Side-chain edits in a minibinder against a Bradymonadales nuclease

The target was a putative pre-16S rRNA nuclease from Bradymonadales. Its binding site combined a strand, neighboring helices and adjoining loops.

Target sequence: MAPASPYIGLDVGTKRIGVAKSDRSGKIAMPHETVDVGRRHAAAEQIAALIEESECHTVVVGWPLTLEGAEGRAVRRVEKFIERLEAALEQTDASPEIVPWDERLTTTAAETFLIGADVSRRRRKKVVDQIAASHILQGYLDSLSDSQ

Starting binder, a helical design of 78 residues: MSKEDEKSALLALWLIVILRNVWRTDKKNIDPDEMLKELKEMAKILRKELKKIPGAEGYRREFEKTAKELEKDIRAAQ

Folding the sequences together gives this model.
Amino acid sequence: MAPASPYIGLDVGTKRIGVAKSDRSGKIAMPHETVDVGRRHAAAEQIAALIEESECHTVVVGWPLTLEGAEGRAVRRVEKFIERLEAALEQTDASPEIVPWDERLTTTAAETFLIGADVSRRRRKKVVDQIAASHILQGYLDSLSDSQ
Amino acid sequence: MSKEDEKSALLALWLIVILRNVWRTDKKNIDPDEMLKELKEMAKILRKELKKIPGAEGYRREFEKTAKELEKDIRAAQ
Repeated sequence: MAPASPYIGLDVGTKRIGVAKSDRSGKIAMPHETVDVGRRHAAAEQIAALIEESECHTVVVGWPLTLEGAEGRAVRRVEKFIERLEAALEQTDASPEIVPWDERLTTTAAETFLIGADVSRRRRKKVVDQIAASHILQGYLDSLSDSQ
Repeated sequence: MSKEDEKSALLALWLIVILRNVWRTDKKNIDPDEMLKELKEMAKILRKELKKIPGAEGYRREFEKTAKELEKDIRAAQ
């Protein structure tokens, strides 16, 4: 079984969700997996199971704070996913706090490195998703140790 | 360790962990010989970068553990 992880980070996309988990101390984000969105509740149920299995108390969700056109749709997508996640969690004993966090713009360096290393295009998509989730989670974890 | 050094160490660790995650989820679609070449090339570059960072011993330890585990798993599939 996976080791206990007090924090999980999520990057919710249209087709895939990047997942990161913290280490046991809650200081270091680690890439974990990419989950296909699939039908209606499938991804939310999978992630709820991960949350319960990990004994996670905080789920950090990437949040698009810009409220322009296509980005407004991104907010609604994340909100709908959270509703589905909360519904799935009601079927478990888990009760994590769900925390929004906006670190989306920071994944470009990872993409540039992977293109330079000639990683296949299919693998690059999965890599980018996991890096995005890890960066979101790490940004949140870092904020806990900073004074305002 | 500076914040920039810590981000560099994290990126190196993240990349090797992701390579392992890709192998674990997609190995039946991946040529083990090609994957081993990718691992060795990436690990060489990332290990060199980690050596430049004083105070990154914990990151280096986890990096090497993950790289060794992944190499063992790939070789078992050759």

A script chose the edits, all on the binder, and each variant was compared with the parent sequence, meaning the best design up to that point. All structures and binding outcomes were computed rather than measured, so they could be mistaken.

Variant 1 combined p.Val17Leu, p.Asn21Met and p.Glu38Asp. In the binder's first helix, Val17 touched target Pro31, while Asn21 hydrogen-bonded to target Gln130 and the backbone of Pro31 and His32. Glu38, in the second helix, formed a salt bridge with target Arg123. In a word, predicted binding was worse. No reliable binding arrangement emerged. Methionine could not have reproduced the amide's hydrogen bonds, although any of the edits may have contributed.

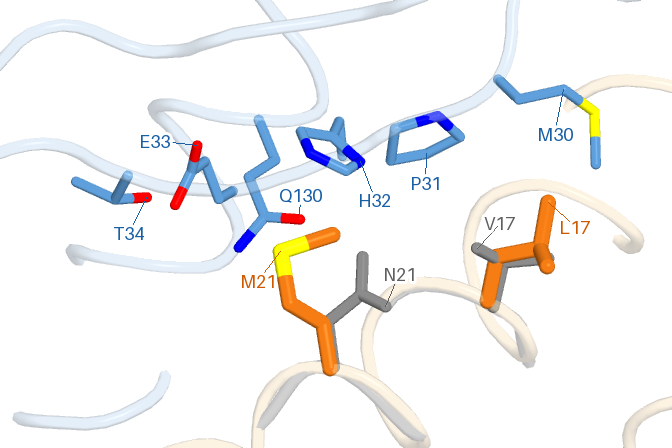
The p.Asn21Met and p.Val17Leu edits overlaid on the parent's pose near target Pro31, His32 and Gln130, with old side chains gray, new ones orange and target residues blue. Only one of the repeated predictions is pictured each time, with dashes for its possible hydrogen bonds; the text follows the consensus of the predictions, so the two can differ.

Variant 2 paired p.Val22Ile with p.Glu38Val. Both old residues met target Arg123, first-helix Val22 through packing and Glu38 through charge. I counted the pair a loser for predicted binding. The binder's placement was uncertain, leaving the lost charge and the extra bulk at position 22 as possible causes.

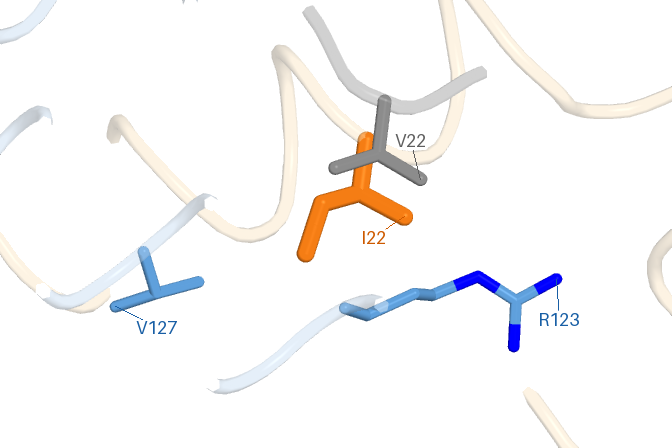
The p.Val22Ile edit beside target Arg123 and Val127.

Variant 3 carried p.Trp14Tyr. From the first helix, Trp14 hydrogen-bonded to the backbone of target Ala29 and lay against Pro31, Ser134, His135 and Gln138. The computed binding outlook was negative, with no dependable complex. Tyrosine probably could not span the target's strand and helix as the larger indole had.

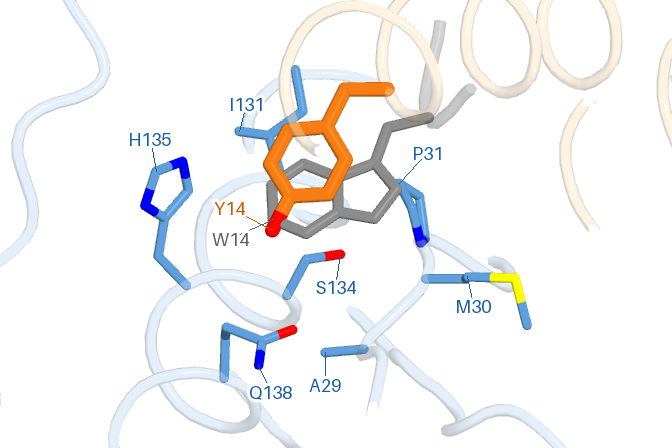
The p.Trp14Tyr edit among target Ala29, Pro31 and His135.

Variant 4 combined p.Leu15Gln and p.Thr25Gln in the first helix. Leu15 rested on target Phe113, whereas Thr25 had no lasting partner. In the prediction, these edits seemed to help binding, and both entered the parent sequence. Gln15 still touched Phe113, Gln25 reached target Glu33 and hydrogen-bonded to the Thr34 backbone, and binder Val17 picked up target Met30. Longer reach at position 25 was a plausible explanation, but neither edit was tested alone.

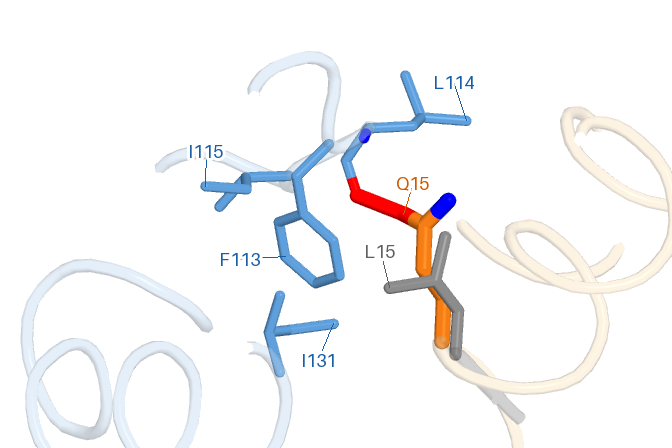
The p.Leu15Gln edit near target Phe113, Leu114 and Ile131.

Variant 5 introduced p.Trp14Gln, replacing the ring that linked target Ala29 and Pro31 to the helix around His135. The modelled binding verdict was strongly unfavorable. The binder could not be placed with confidence. Glutamine could still donate a hydrogen bond, but presumably lacked the broad packing surface needed here.

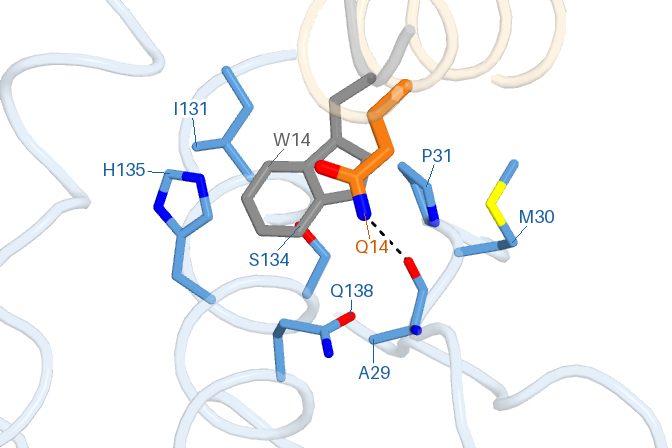
The p.Trp14Gln edit with target Ala29, Ser134 and Gln138.

Variant 6 brought together p.Gln25Arg, p.Asp26Glu and p.Glu34Asp. Gln25 contacted target Glu33 and Thr34, neighboring Asp26 formed a salt bridge with target Arg123, and second-helix Glu34 had no consistent contact. Under these edits, predicted affinity moved sharply downward. No trustworthy geometry resulted, so I could only suspect that longer side chains at 25 and 26 had disturbed the polar contacts.

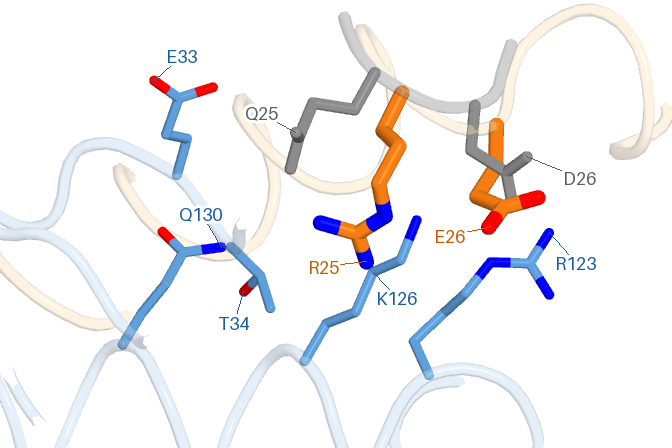
The p.Gln25Arg and p.Asp26Glu edits overlaid on the parent's pose near target Glu33, Thr34 and Arg123.

Variant 7 made the edit p.Glu38Pro, where the parent's glutamate leaned on target Val119. My one-word summary of the binding prediction was worse. Pro38 held no steady contact, binder Trp14 lost target Gln138, and binder Glu6 and Glu62 approached the like charges of target Asp142 and Asp23, respectively. Proline, lacking a backbone amide hydrogen, may have distorted the second helix.

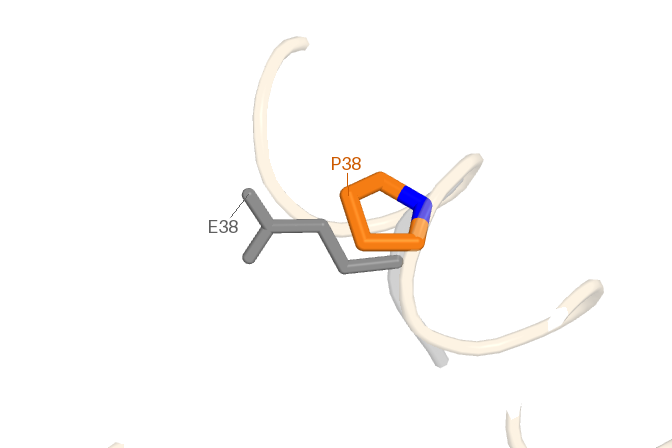
The p.Glu38Pro edit with the old binder overlaid on the new pose and no target residue near enough to draw.

Variant 8 used p.Trp14Ser, removing the indole that hydrogen-bonded to target Ala29 and covered Pro31 and His135. I called it a heavy loser for expected binding. The complex was too uncertain to read, but serine was probably much too small to fill that space.

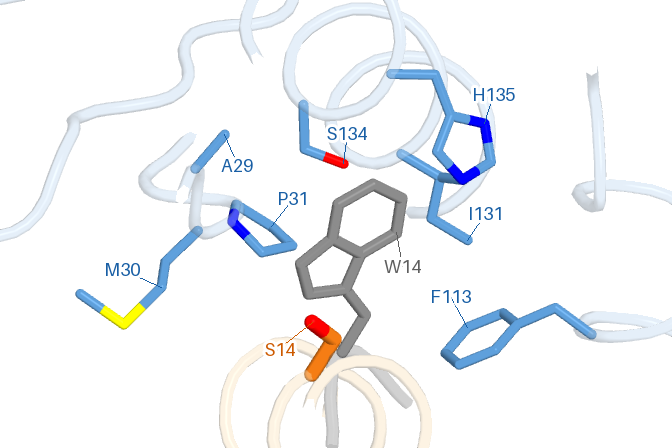
The p.Trp14Ser edit amid target Ala29, Pro31, Phe113 and His135.

Variant 9 applied p.Asp26Asn to the aspartate paired with target Arg123. The predicted outlook for binding was negative. Asn26 only grazed Arg123, binder Gln25 lost target Glu33 and Thr34, and binder Glu6 neared the similarly charged target Asp142. Because asparagine kept roughly the same shape, the missing charge was the likely cause.

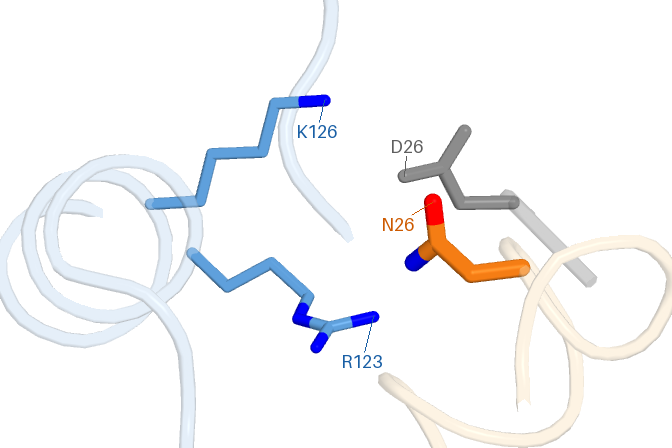
The p.Asp26Asn edit beside target Arg123 and Lys126.

Variant 10 changed the same partner of target Arg123 through p.Asp26Tyr. On a quick pass, it seemed to hurt modelled binding. No convincing placement was found. A bulky neutral ring could not form the salt bridge, which again suggested that charge mattered.

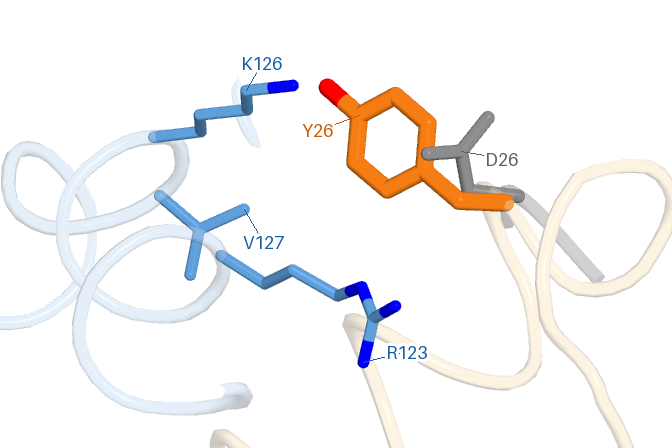
The p.Asp26Tyr edit near target Arg123, Lys126 and Val127.

Variant 11 joined p.Trp14His and p.Asp26Asn, altering the contacts around target Ala29 and Arg123, respectively. The computed verdict on binding was very unfavorable, and the interface was left undefined. Since p.Asp26Asn alone had cost less, histidine's smaller, more polar ring probably added to the damage.

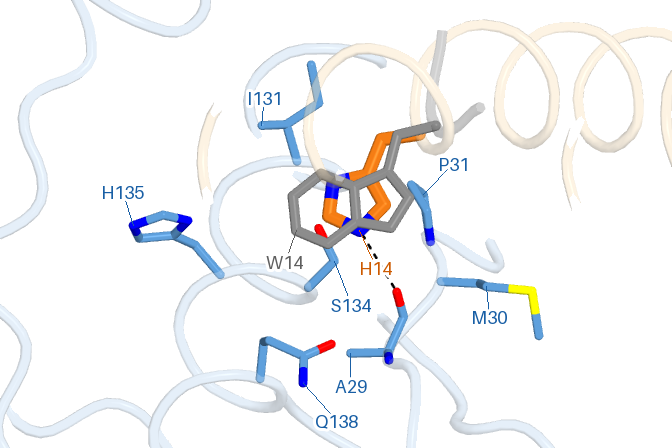
The p.Trp14His edit among target Ala29, Pro31 and His135.

Variant 12 combined p.Gln15Ile, p.Gln25Ser and p.Glu38Ile. Gln15 touched target Phe113, Gln25 met target Glu33 and Thr34, and Glu38 lay against target Val119. Expected affinity fell steeply. With no reliable structure, the cause stayed open: serine may have been too short to reach the strand, and beta-branched isoleucines may have fitted the helices poorly.

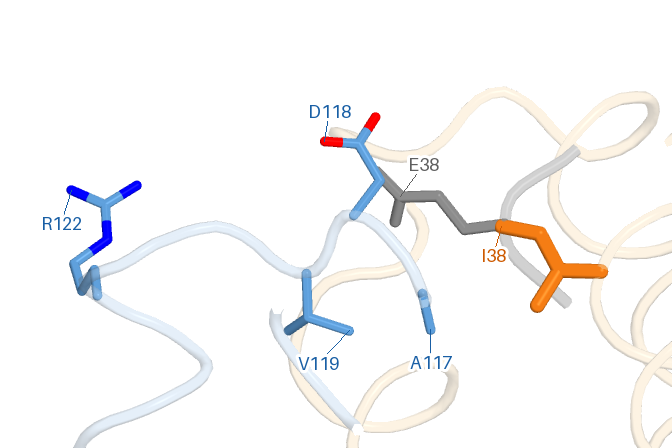
The p.Glu38Ile edit near target Ala117, Asp118, Val119 and Arg122.

Variant 13 placed p.Ile30Asp in the loop after the first helix, where isoleucine had rested against target Arg123. Summed up briefly, predicted binding was far better, and this became the parent sequence. Asp30 formed a salt bridge with Arg123, and the binder shifted. Its Trp14 gained target Phe113 and Ile131 but lost Gln138, and its Ile18 left target Pro31. Matching an acid to this basic patch apparently outweighed both the lost packing and binder Glu6 approaching target Asp142.

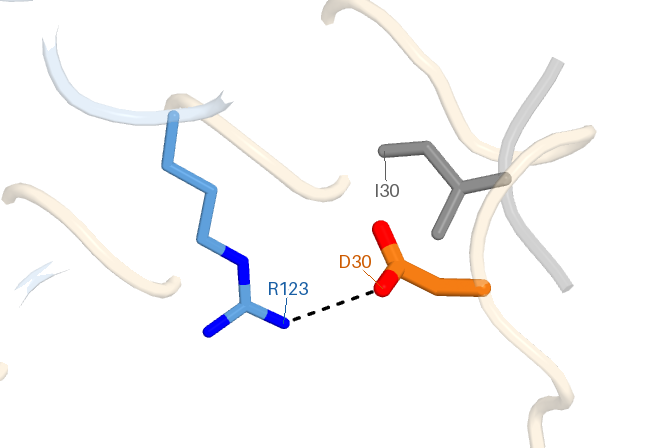
The p.Ile30Asp edit beside target Arg123.

Variant 14 carried p.Gln15Tyr, p.Val22Leu and p.Glu62Gln. Gln15 touched target Phe113 and Ala117, Val22 touched target Arg123, and third-helix Glu62 sat against target Met30 and the like-charged Asp23. I rated the set a big loser for predicted binding. Tyr15 moved onto target Leu114, Val119 and Val127, Leu22 added target Lys126, and Gln62 merely brushed Met30. Binder positions 14, 15 and 18 all lost Phe113, so the larger side chains may have pushed the helix out of place, outweighing any relief of charge repulsion.

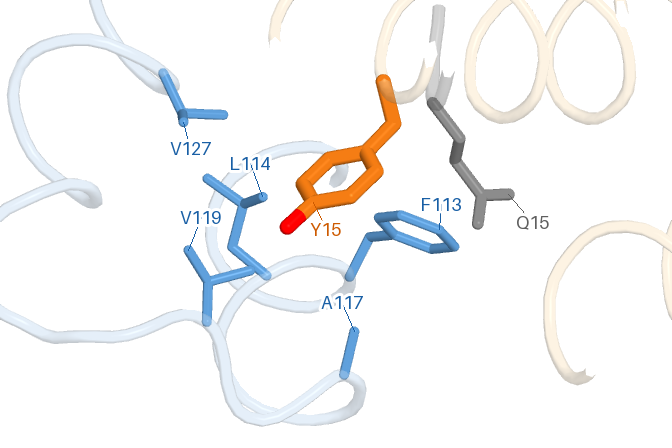
The p.Gln15Tyr edit with target Phe113, Leu114, Val119 and Val127.

Variant 15 combined p.Leu11Met, p.Leu13Met and p.Tyr59Arg. First-helix Leu11 and Leu13 contacted target Phe113 and Met30, respectively, and third-helix Tyr59 lay on target Ile28. The modelled binding outlook was strongly negative. Both methionines kept those partners, and Met11 added target Ala110, but Arg59 left Ile28 and only skimmed Met30 as the binder shifted. Losing the aromatic packing may have mattered, though the mixed contact changes did not explain so large a drop.

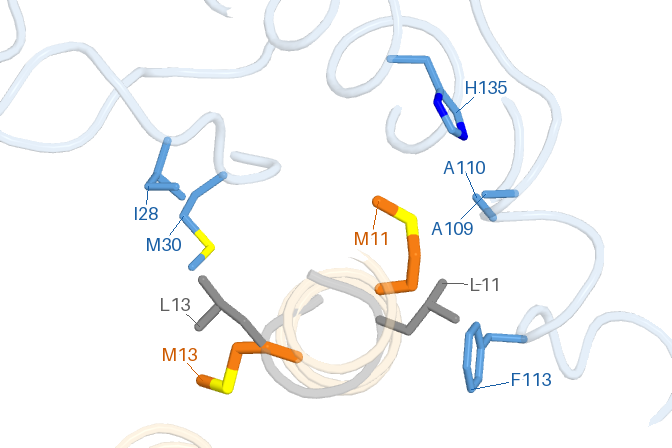
The p.Leu11Met and p.Leu13Met edits near target Met30, Ala110 and Phe113.

Variant 16 grouped p.Gln15Leu, p.Ile18Ala and p.Met42Leu. Gln15 touched target Phe113 and Ala117, first-helix Ile18 met target Phe113, Val127 and Ile131, and second-helix Met42 had no stable contact. The edits seemed to help computed binding and were kept. In a shifted pose, the restored Leu15 contacted target Ala110, Phe113, Leu114 and Ile131, Ala18 fitted against target Pro31, Val127 and Gln130, and Leu42 reached target Phe113, Leu114 and Ala117. The small alanine may have let both leucines settle onto this hydrophobic surface, but no single edit could be credited.

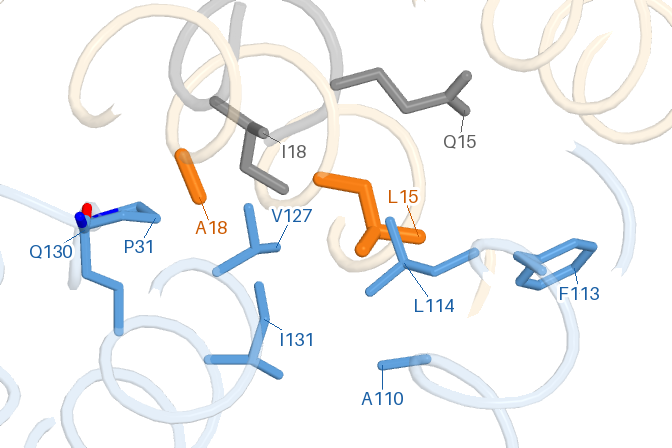
The p.Ile18Ala and p.Gln15Leu edits among target Pro31, Phe113, Leu114, Val127 and Ile131.

Variant 16 was the best design overall, with far better predicted binding than the start. Its net edits were p.Ile18Ala, p.Thr25Gln, p.Ile30Asp and p.Met42Leu.

Final sequence: MSKEDEKSALLALWLIVALRNVWRQDKKNDDPDEMLKELKELAKILRKELKKIPGAEGYRREFEKTAKELEKDIRAAQ

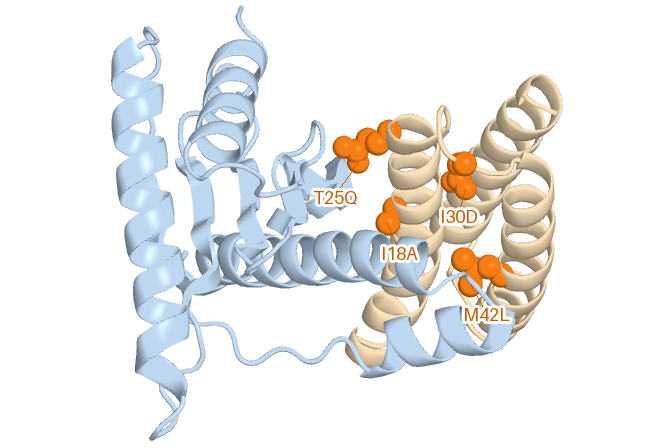
The whole final complex, with the target pale blue, the binder pale orange and side chains that differ from the start as orange spheres.

For this target, the predictions favored tryptophan at binder position 14, bridging strand and helix while hydrogen-bonding to target Ala29. Around it, the best design covered the target's Phe113 patch with Leu11, Leu15 and Leu42, beside a small Ala18, although the choices at 15, 18 and 42 were only tested in combinations. Binder Leu13 and Val17 covered target Met30, and the amides of binder Asn21 and Gln25 hydrogen-bonded to the strand's backbone.

The predictions also favored acids facing the target's Arg122, Arg123 and Lys126. Single edits supported binder Asp26 and Asp30, and Glu38 added a salt bridge in the final model. They argued against shrinking Trp14, neutralizing Asp26 or putting proline at 38 and, less directly, against replacing the strand-binding amides or adding bulk at 15 and 22.